Fitting a nanobody to a POTRA domain-containing protein

How can a binder cover greasy side chains while satisfying the charges and backbone groups around them? That is the problem at this site on a POTRA domain-containing protein from Alphaproteobacteria, where isoleucine, leucine and methionine lie among lysines and glutamates.

The target sequence: MKLFNWLLGVSFCFLNSYGEKMSYVPGTEDIPLMEGTSHITEEPNVFDASQGRVSISKVISSSQIREIESFYENSLVNLGWKGLSKNKYQRGNQLLDIKIDPMGEKTLITFELKESR

The starting nanobody: QVQLVESGGGPVEAGGSLRLSCAASGRISSNDVLAWFRQAPGKEREFLSVLFLAIDEASIADSVKGRFTMSRDPAKITVYLQMNGLKPEDTAVYYCAAVDLFSIPVSPNADSFDDWGQGTQVTVSS

This is the structural model for those sequences.
């Protein structure tokens, strides 16, 4: 179990002192997972590109697009991310792109985390 | 690649039911996404449903919600489309499709899917 895995107030997944499991996007230390979201993969797809490392994680949600956008607008700002444009955030050398793709009644959410070299 | 074979099509009267099957084989992993599409004469392929193998979770298009259900056989990679309350406008060739979840982009667009079956004809008479 890693130590407290969100840098600016994200709870660590350790010692069950609260009885609730803290959830985060797979492959990230502190990007929160919206309630009612299912992990599609346990591990991110990670690769090195010319501009730096790219990590891709995918989850599925029954929430509406606007609810998903609102959740991340609020939570990411509280974690020190700066909004660049709709569903795009920057924190230091990290860029986060959140792609939201409705697939019928459920929505696929793709987190693309880029870390520049 | 994933090989896909649809079956279960045929003629059916309006108001009736039909269950389509898609047998998937070849290189299949938990990262694969399986979907049903249909193509009516003179129209483009229409997304109907998707199943995420990794979590055994399906999603249905709004246009057929409440009438169509997607599921799979837990013992093998065979997916089903249960179609109830069929209407003449459901007449189409029904296709099973597959794509790796990490291919870009995964969307309800037919262009997002890499592997296709030959299709099975459903004809709904009035």
């Amino acid at each position: 179990m890693k130590l407290f895995n969100w840098l600016l107030g994200v709870s660590f997944c350790f010692l069950n002192s609260y009885g609730e499991k803290m959830s985060y996007v797979p492959g990230t230390e502190d990007i929160p997972l919206m309630e009612g979201t299912s992990h599609i993969t346990e591990e991110p797809n990670v690769f090195d590109a010319s501009q730096g490392r790219v990590s891709i994680s995918k989850v599925i949600s029954s929430s509406q697009i606007r609810e998903i956008e609102s959740f991340y607008e609020n939570s990411l700002v509280n974690l020190g991310w700066k909004g660049l444009s709709k569903n795009k955030y920057q924190r230091g050398n990290q860029l986060l792109d959140i792609k939201i793709d409705p697939m019928g009644e459920k929505t696929l959410i793709t987190f693309e985390l880029k870390e520049s070299r | 690649q994933v090989q896909l074979v649809e079956s279960g099509g045929g003629p059916v009267e309006a108001g009736g039911s039909l269950r389509l099957s898609c047998a998937a084989s070849g290189r299949i992993s938990s990262n694969d996404v399986l979907a049903w599409f249909r193509q009516a004469p003179g129209k483009e392929r229409e997304f109907l449903s998707v199943l995420f193998l990794a979590i055994d979770e399906a999603s249905i298009a709004d246009s057929v919600k409440g009438r169509f259900t997607m599921s799979r056989d837990p013992a093998k990679i065979t997916v089903y489309l249960q179609m109830n309350g069929l209407k003449p406008e459901d007449t189409a060739v029904y296709y099973c499709a597959a794509v790796d979840l990490f291919s870009i982009p995964v969307s309800p667009n037919a262009d997002s899917f890499d592997d296709w079956g030959q299709g099975t004809q459903v004809t709904v008479s009035s």

All structures and outcomes here are computer predictions, untested by experiment. Numbering runs sequentially along each chain and follows no antibody scheme. Replacements are always in the binder, and each mutant is built from and compared with the parent sequence, the best design so far.

Mutant 1. What do L101E and S107L do in CDR3, the third binding loop? Result: the pair is predicted to be severely damaging. In the parent sequence, Leu101 rests against target Ile40 and Lys58, while Ser107 grazes target Met103. The mutant cannot be placed reliably. Burying a charge beside Ile40 may be costly, but neither replacement is tested alone.

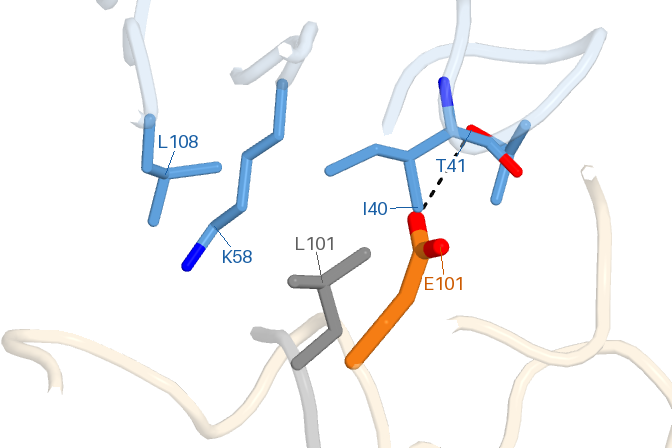
L101E near target Ile40, Thr41, Lys58 and Leu108, with the old side chain gray, the new one orange and the target's residues blue. Throughout, dashed lines are the polar contacts of just the one model drawn; a bond that most other predictions lack is treated as absent in the text.

Mutant 2. How does S107T fare by itself? Result: it is predicted to be tolerated, with no real change, and is not kept. Serine brushes target Met103, and threonine brushes both Met103 and Asp101, so the extra methyl group seems to add little.

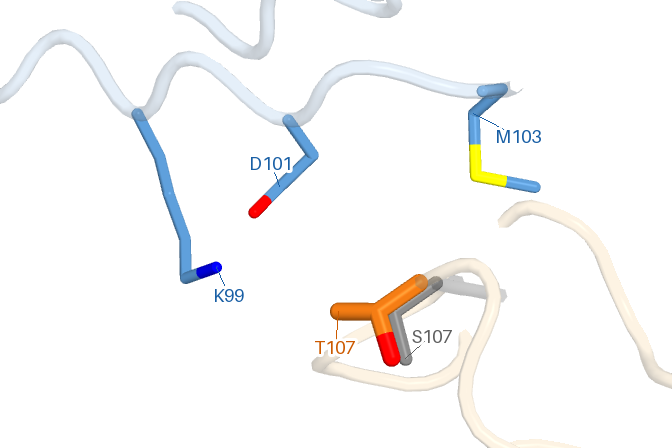
S107T beside target Lys99, Asp101 and Met103.

Mutant 3. What follows from V50L and S59K in CDR2? Result: the mutant scores far below the parent sequence. Binder Val50 originally meets target Met103, and Ser59 hydrogen-bonds to the target backbone at Met103, Glu105 and Lys106. Longer side chains may crowd this turn, though no dependable arrangement emerges to confirm it.

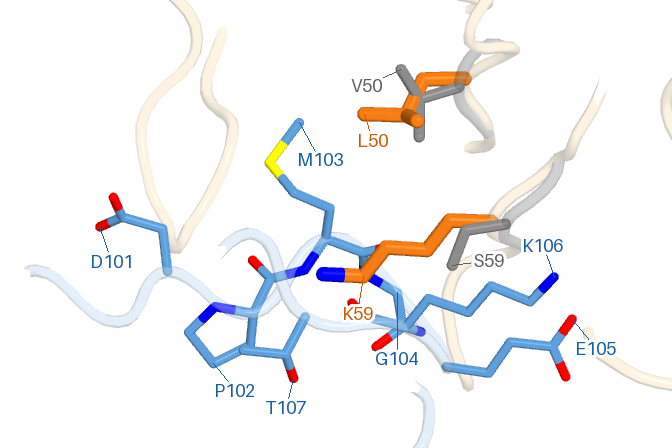
S59K and V50L laid onto the earlier pose, along the target stretch from Asp101 to Thr107.

Mutant 4. What about N31T in CDR1 with F52G in CDR2? Result: they are predicted to be highly damaging. Binder Asn31 only skims target Thr41, whereas Phe52 covers target Ile40 and Ile60. Losing that ring is a plausible cause, but the mutant's placement is uncertain.

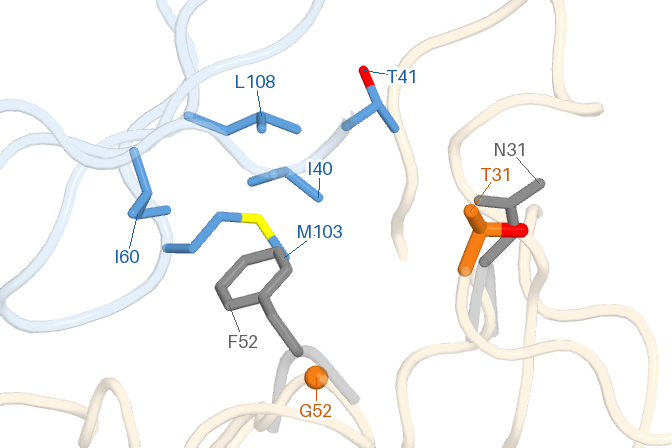
F52G and N31T overlaid on the earlier pose, near target Ile40, Thr41 and Ile60.

Mutant 5. How do F52Y, L101E and F102M combine? Result: they score far below the parent sequence. All three original residues make nonpolar contacts, with binder Phe102 lying against target Thr41, Asn45, Ile56 and Lys58. Added polarity may disturb this patch, but no trustworthy complex is available to apportion blame.

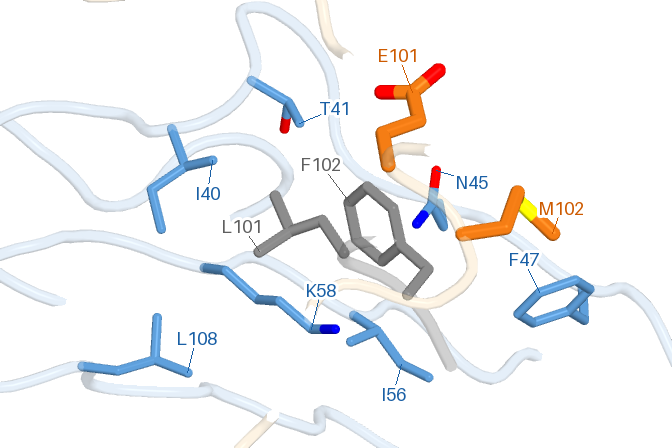
F102M and L101E among target Ile40, Asn45, Ile56 and Lys58.

Mutant 6. Where do E57I in CDR2 and L101W lead? Result: the prediction is strongly damaging. Isoleucine cannot keep the salt bridge from binder Glu57 to target Lys106, and tryptophan may be too bulky for leucine's place. Both explanations are inferred, since the mutant finds no convincing position.

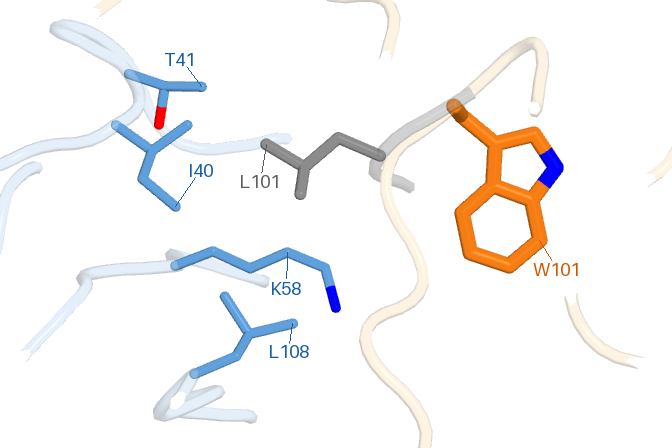
L101W laid onto the earlier pose, near target Ile40, Thr41, Lys58 and Leu108.

Mutant 7. What does I104N do in CDR3? Result: it is predicted to be advantageous and joins the parent sequence. Neither isoleucine nor the more polar asparagine touches the target consistently, so the contacts do not explain the gain.

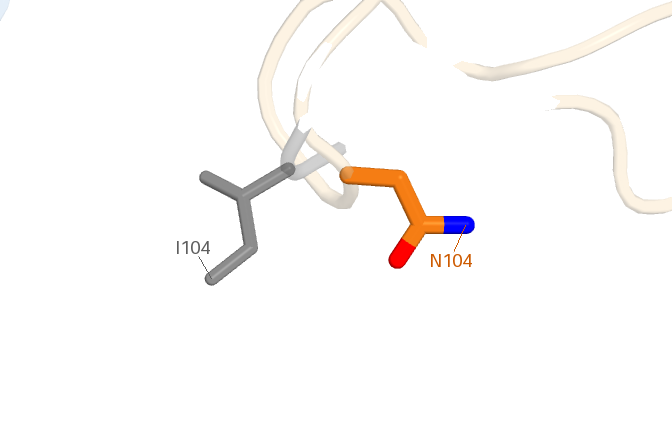
I104N, with no target residue close enough to draw.

Mutant 8. How does the binder take E57H, L101N and V106P? Result: it scores far below the parent sequence. The replacements alter the salt bridge partner of target Lys106, the leucine against target Ile40, and the valine against target Met103 and Leu108. Proline also constrains CDR3. With no reliable complex, any of these could be responsible.

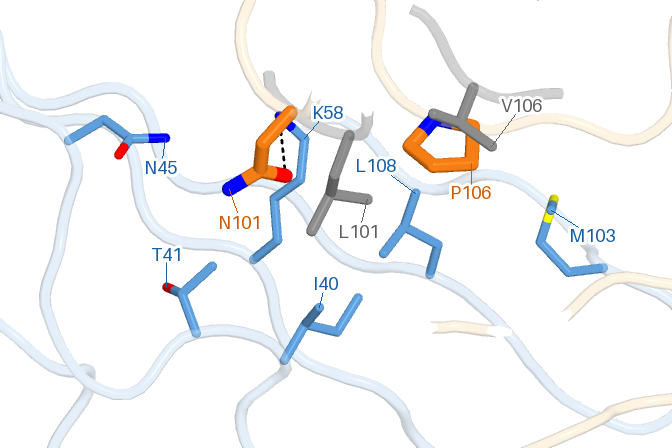
L101N and V106P near target Ile40, Lys58, Met103 and Leu108.

Mutant 9. What comes of A54H in CDR2 with S103T and P108A in CDR3? Result: the mutant scores above the parent sequence, and all three are carried forward. Where Ala54 reaches only target Ile40, histidine extends to Thr41 and Glu42. Binder position 103 still lacks steady contact, and Ala108 touches target Met103 more lightly than proline does. Binder Asn31 and Asn104 gain hydrogen bonds to target Glu42 and Lys58 respectively, while some contacts with target Lys106 and Ile56 go. The ring's wider reach may help, though it is not isolated.

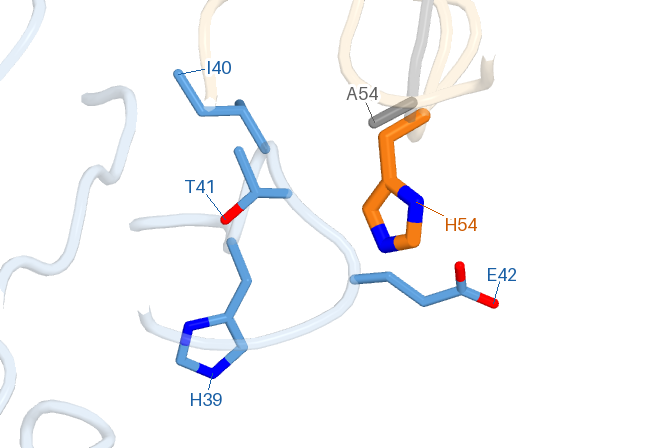
A54H beside target His39, Ile40, Thr41 and Glu42.

Mutant 10. What happens with H54K, F102L and S107G? Result: the set is predicted to be very damaging. Binder Lys54 misses target Thr41, Leu102 only grazes the target where phenylalanine meets Pro44 and Asn45, and Gly107 loosens contact with target Asp101. Binder Asn31 and Leu101 also lose hydrogen bonds, suggesting a widespread loosening.

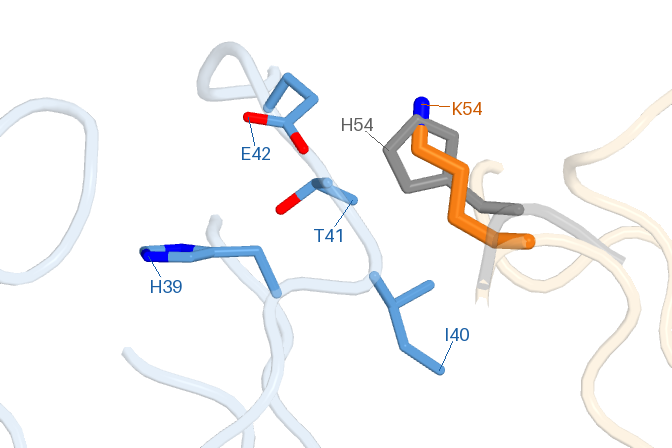
H54K beside target His39, Ile40, Thr41 and Glu42.

Mutant 11. How do V50D and F102T compare? Result: they score far below the parent sequence, without a dependable placement. Aspartate would put a charge against target Met103, and threonine offers less surface to target Pro44 and Asn45. Either could be costly.

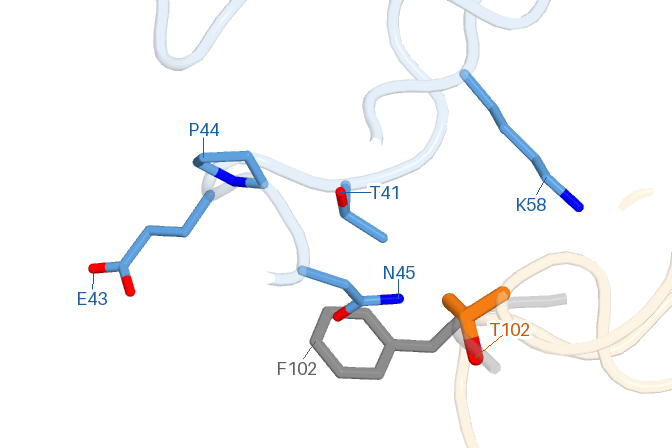
F102T near target Thr41, Pro44, Asn45 and Lys58.

Mutant 12. What about V33A in CDR1 with F102L? Result: the pair is predicted to be advantageous, and both enter the parent sequence. Binder position 33 has no lasting target contact before or after. Leu102 gives up target Pro44 but stays against Asn45, adding a hydrogen bond through its own backbone, and binder Ala58 regains its bond to target Lys106. F102L also appears in mutant 10, so the accompanying replacements evidently matter.

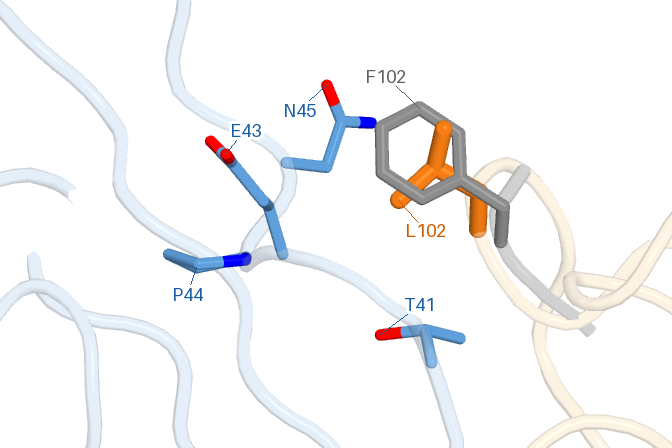
F102L near target Thr41, Glu43, Pro44 and Asn45.

Mutant 13. Where do S30P in CDR1, S59V and L102F leave the design? Result: it scores below the parent sequence. Binder Pro30 settles against target Glu42, and Phe102 keeps the backbone bond to target Asn45. Binder Val59 still touches the target's turn around Gly104 but has no hydroxyl to bond with its backbone, which may explain the decline.

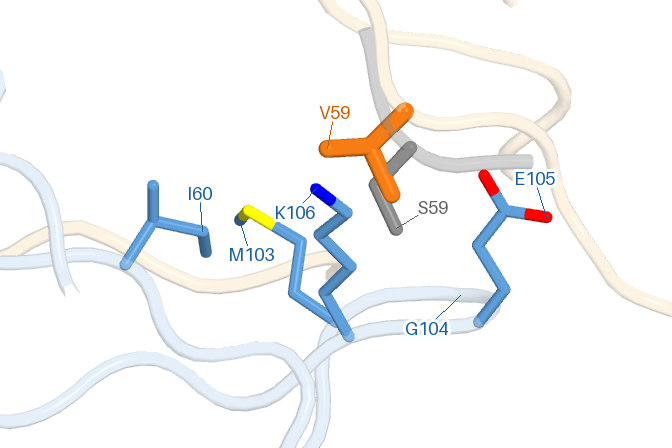
S59V near target Met103, Gly104, Glu105 and Lys106.

Mutant 14. What does S29D do in CDR1? Result: it is predicted to be tolerated, scoring about level, and is not adopted. Neither side chain holds a target contact, so the new charge probably faces solvent.

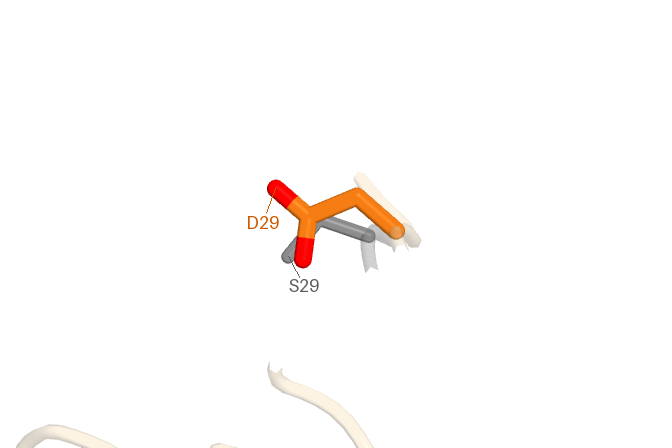
S29D, with no target residue close enough to draw.

Mutant 15. How do H54F, S59D and L102V fare? Result: together they are predicted to be severely damaging. Binder Phe54 keeps histidine's partners, and Val102 keeps the bond to target Asn45. Binder Asp59 hydrogen-bonds to the target backbone, but both it and binder Asp62 now lie near target Glu105. Repulsion among these acids is a likely contributor.

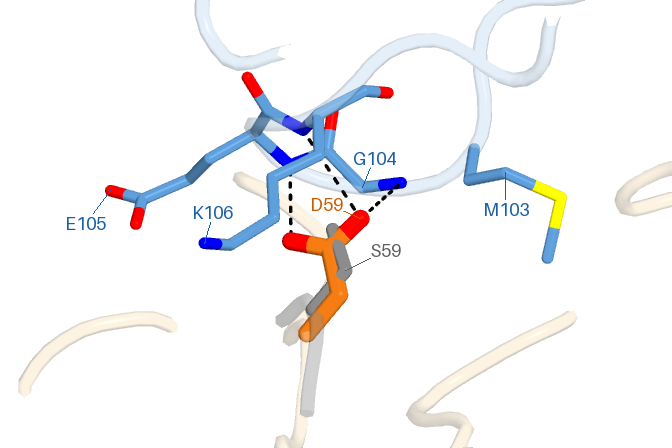
S59D near target Met103, Gly104, Glu105 and Lys106.

Mutant 16. What is the effect of H54Y alone? Result: it scores about the same, so the parent sequence stays. Tyrosine retains target Ile40, Thr41 and Glu42 and adds His39. Either ring appears to suit this loop, and extra contact need not bring improvement.

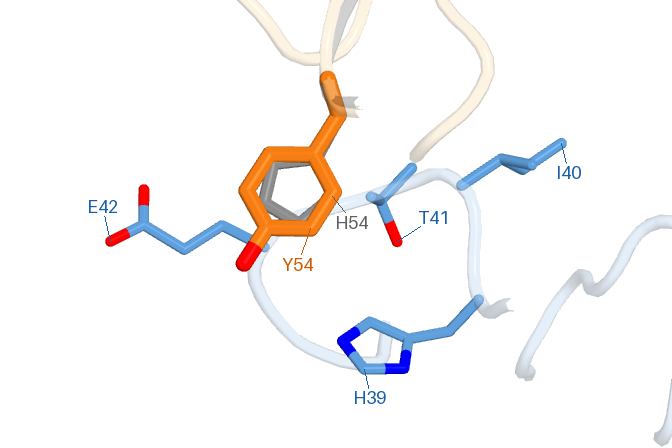
H54Y beside target His39, Ile40, Thr41 and Glu42.

Mutant 17. And L101W alone? Result: it scores far below the parent sequence. Tryptophan keeps target Ile40 and the backbone bond to Lys58 but trades Thr41 for Met103. Binder Leu102 loses its bond to target Asn45, while binder Val106 and Ser107 lose their close fit with target Met103 and Asp101. The large ring seems to displace its CDR3 neighbours.

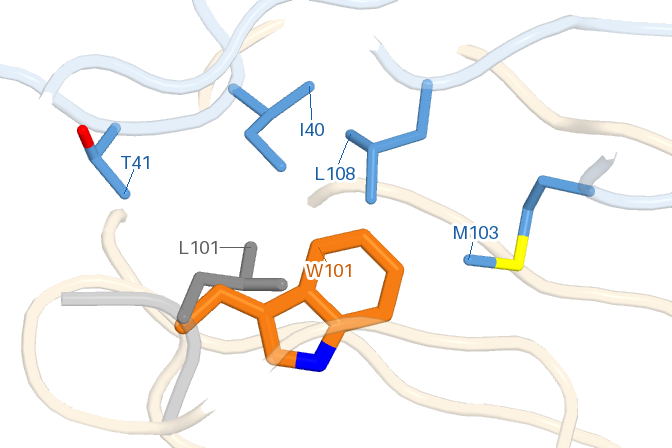
L101W among target Ile40, Thr41, Met103 and Leu108.

Mutant 18. What does A108F do in CDR3? Result: it is predicted to be damaging. Phenylalanine presses on target Pro102, which alanine only skims, but binder Ala58 loses its bond to target Lys106 and binder Ser107 eases off target Asp101. Added bulk may shift the surrounding interface.

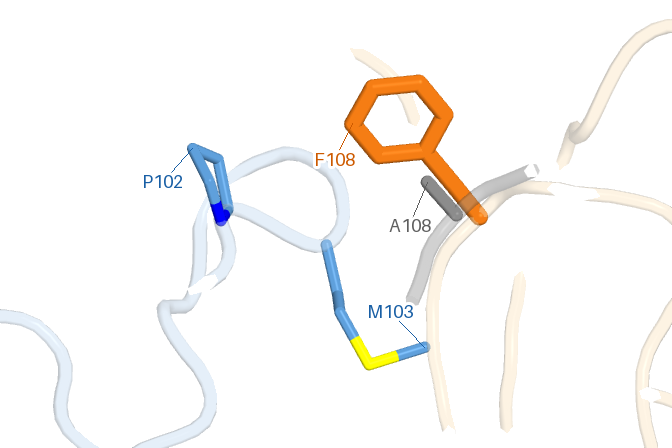
A108F beside target Pro102 and Met103.

The best design is mutant 12, which scores far above the start and has a confidently predicted interface. It carries V33A, A54H, F102L, S103T, I104N and P108A.

Its sequence: QVQLVESGGGPVEAGGSLRLSCAASGRISSNDALAWFRQAPGKEREFLSVLFLHIDEASIADSVKGRFTMSRDPAKITVYLQMNGLKPEDTAVYYCAAVDLLTNPVSANADSFDDWGQGTQVTVSS

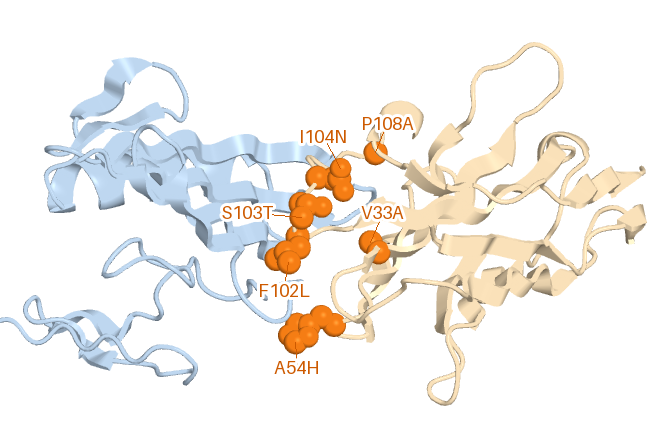
The final complex, target pale blue and binder pale orange, with side chains that differ from the start as orange spheres.

What, then, does this target want? The predictions favor a closely fitted nonpolar centre: binder Phe47, Val50 and Val106 around target Met103, and binder Phe52 and Leu101 on target Ile40. Beside it, they favor histidine or tyrosine at binder position 54 and, alongside Ala33, leucine at 102 against target Asn45. At the rim, the favored design bonds the small hydroxyl of Ser59 to the target backbone and pairs binder Glu57 and Lys65 with target Lys106 and Glu105.

The clearest things to avoid are tryptophan at binder position 101 and phenylalanine at 108, each tested alone. Combined replacements also argue, less directly, against charge in the nonpolar centre, removal of the binder's Phe52 ring, and an acid near target Glu105.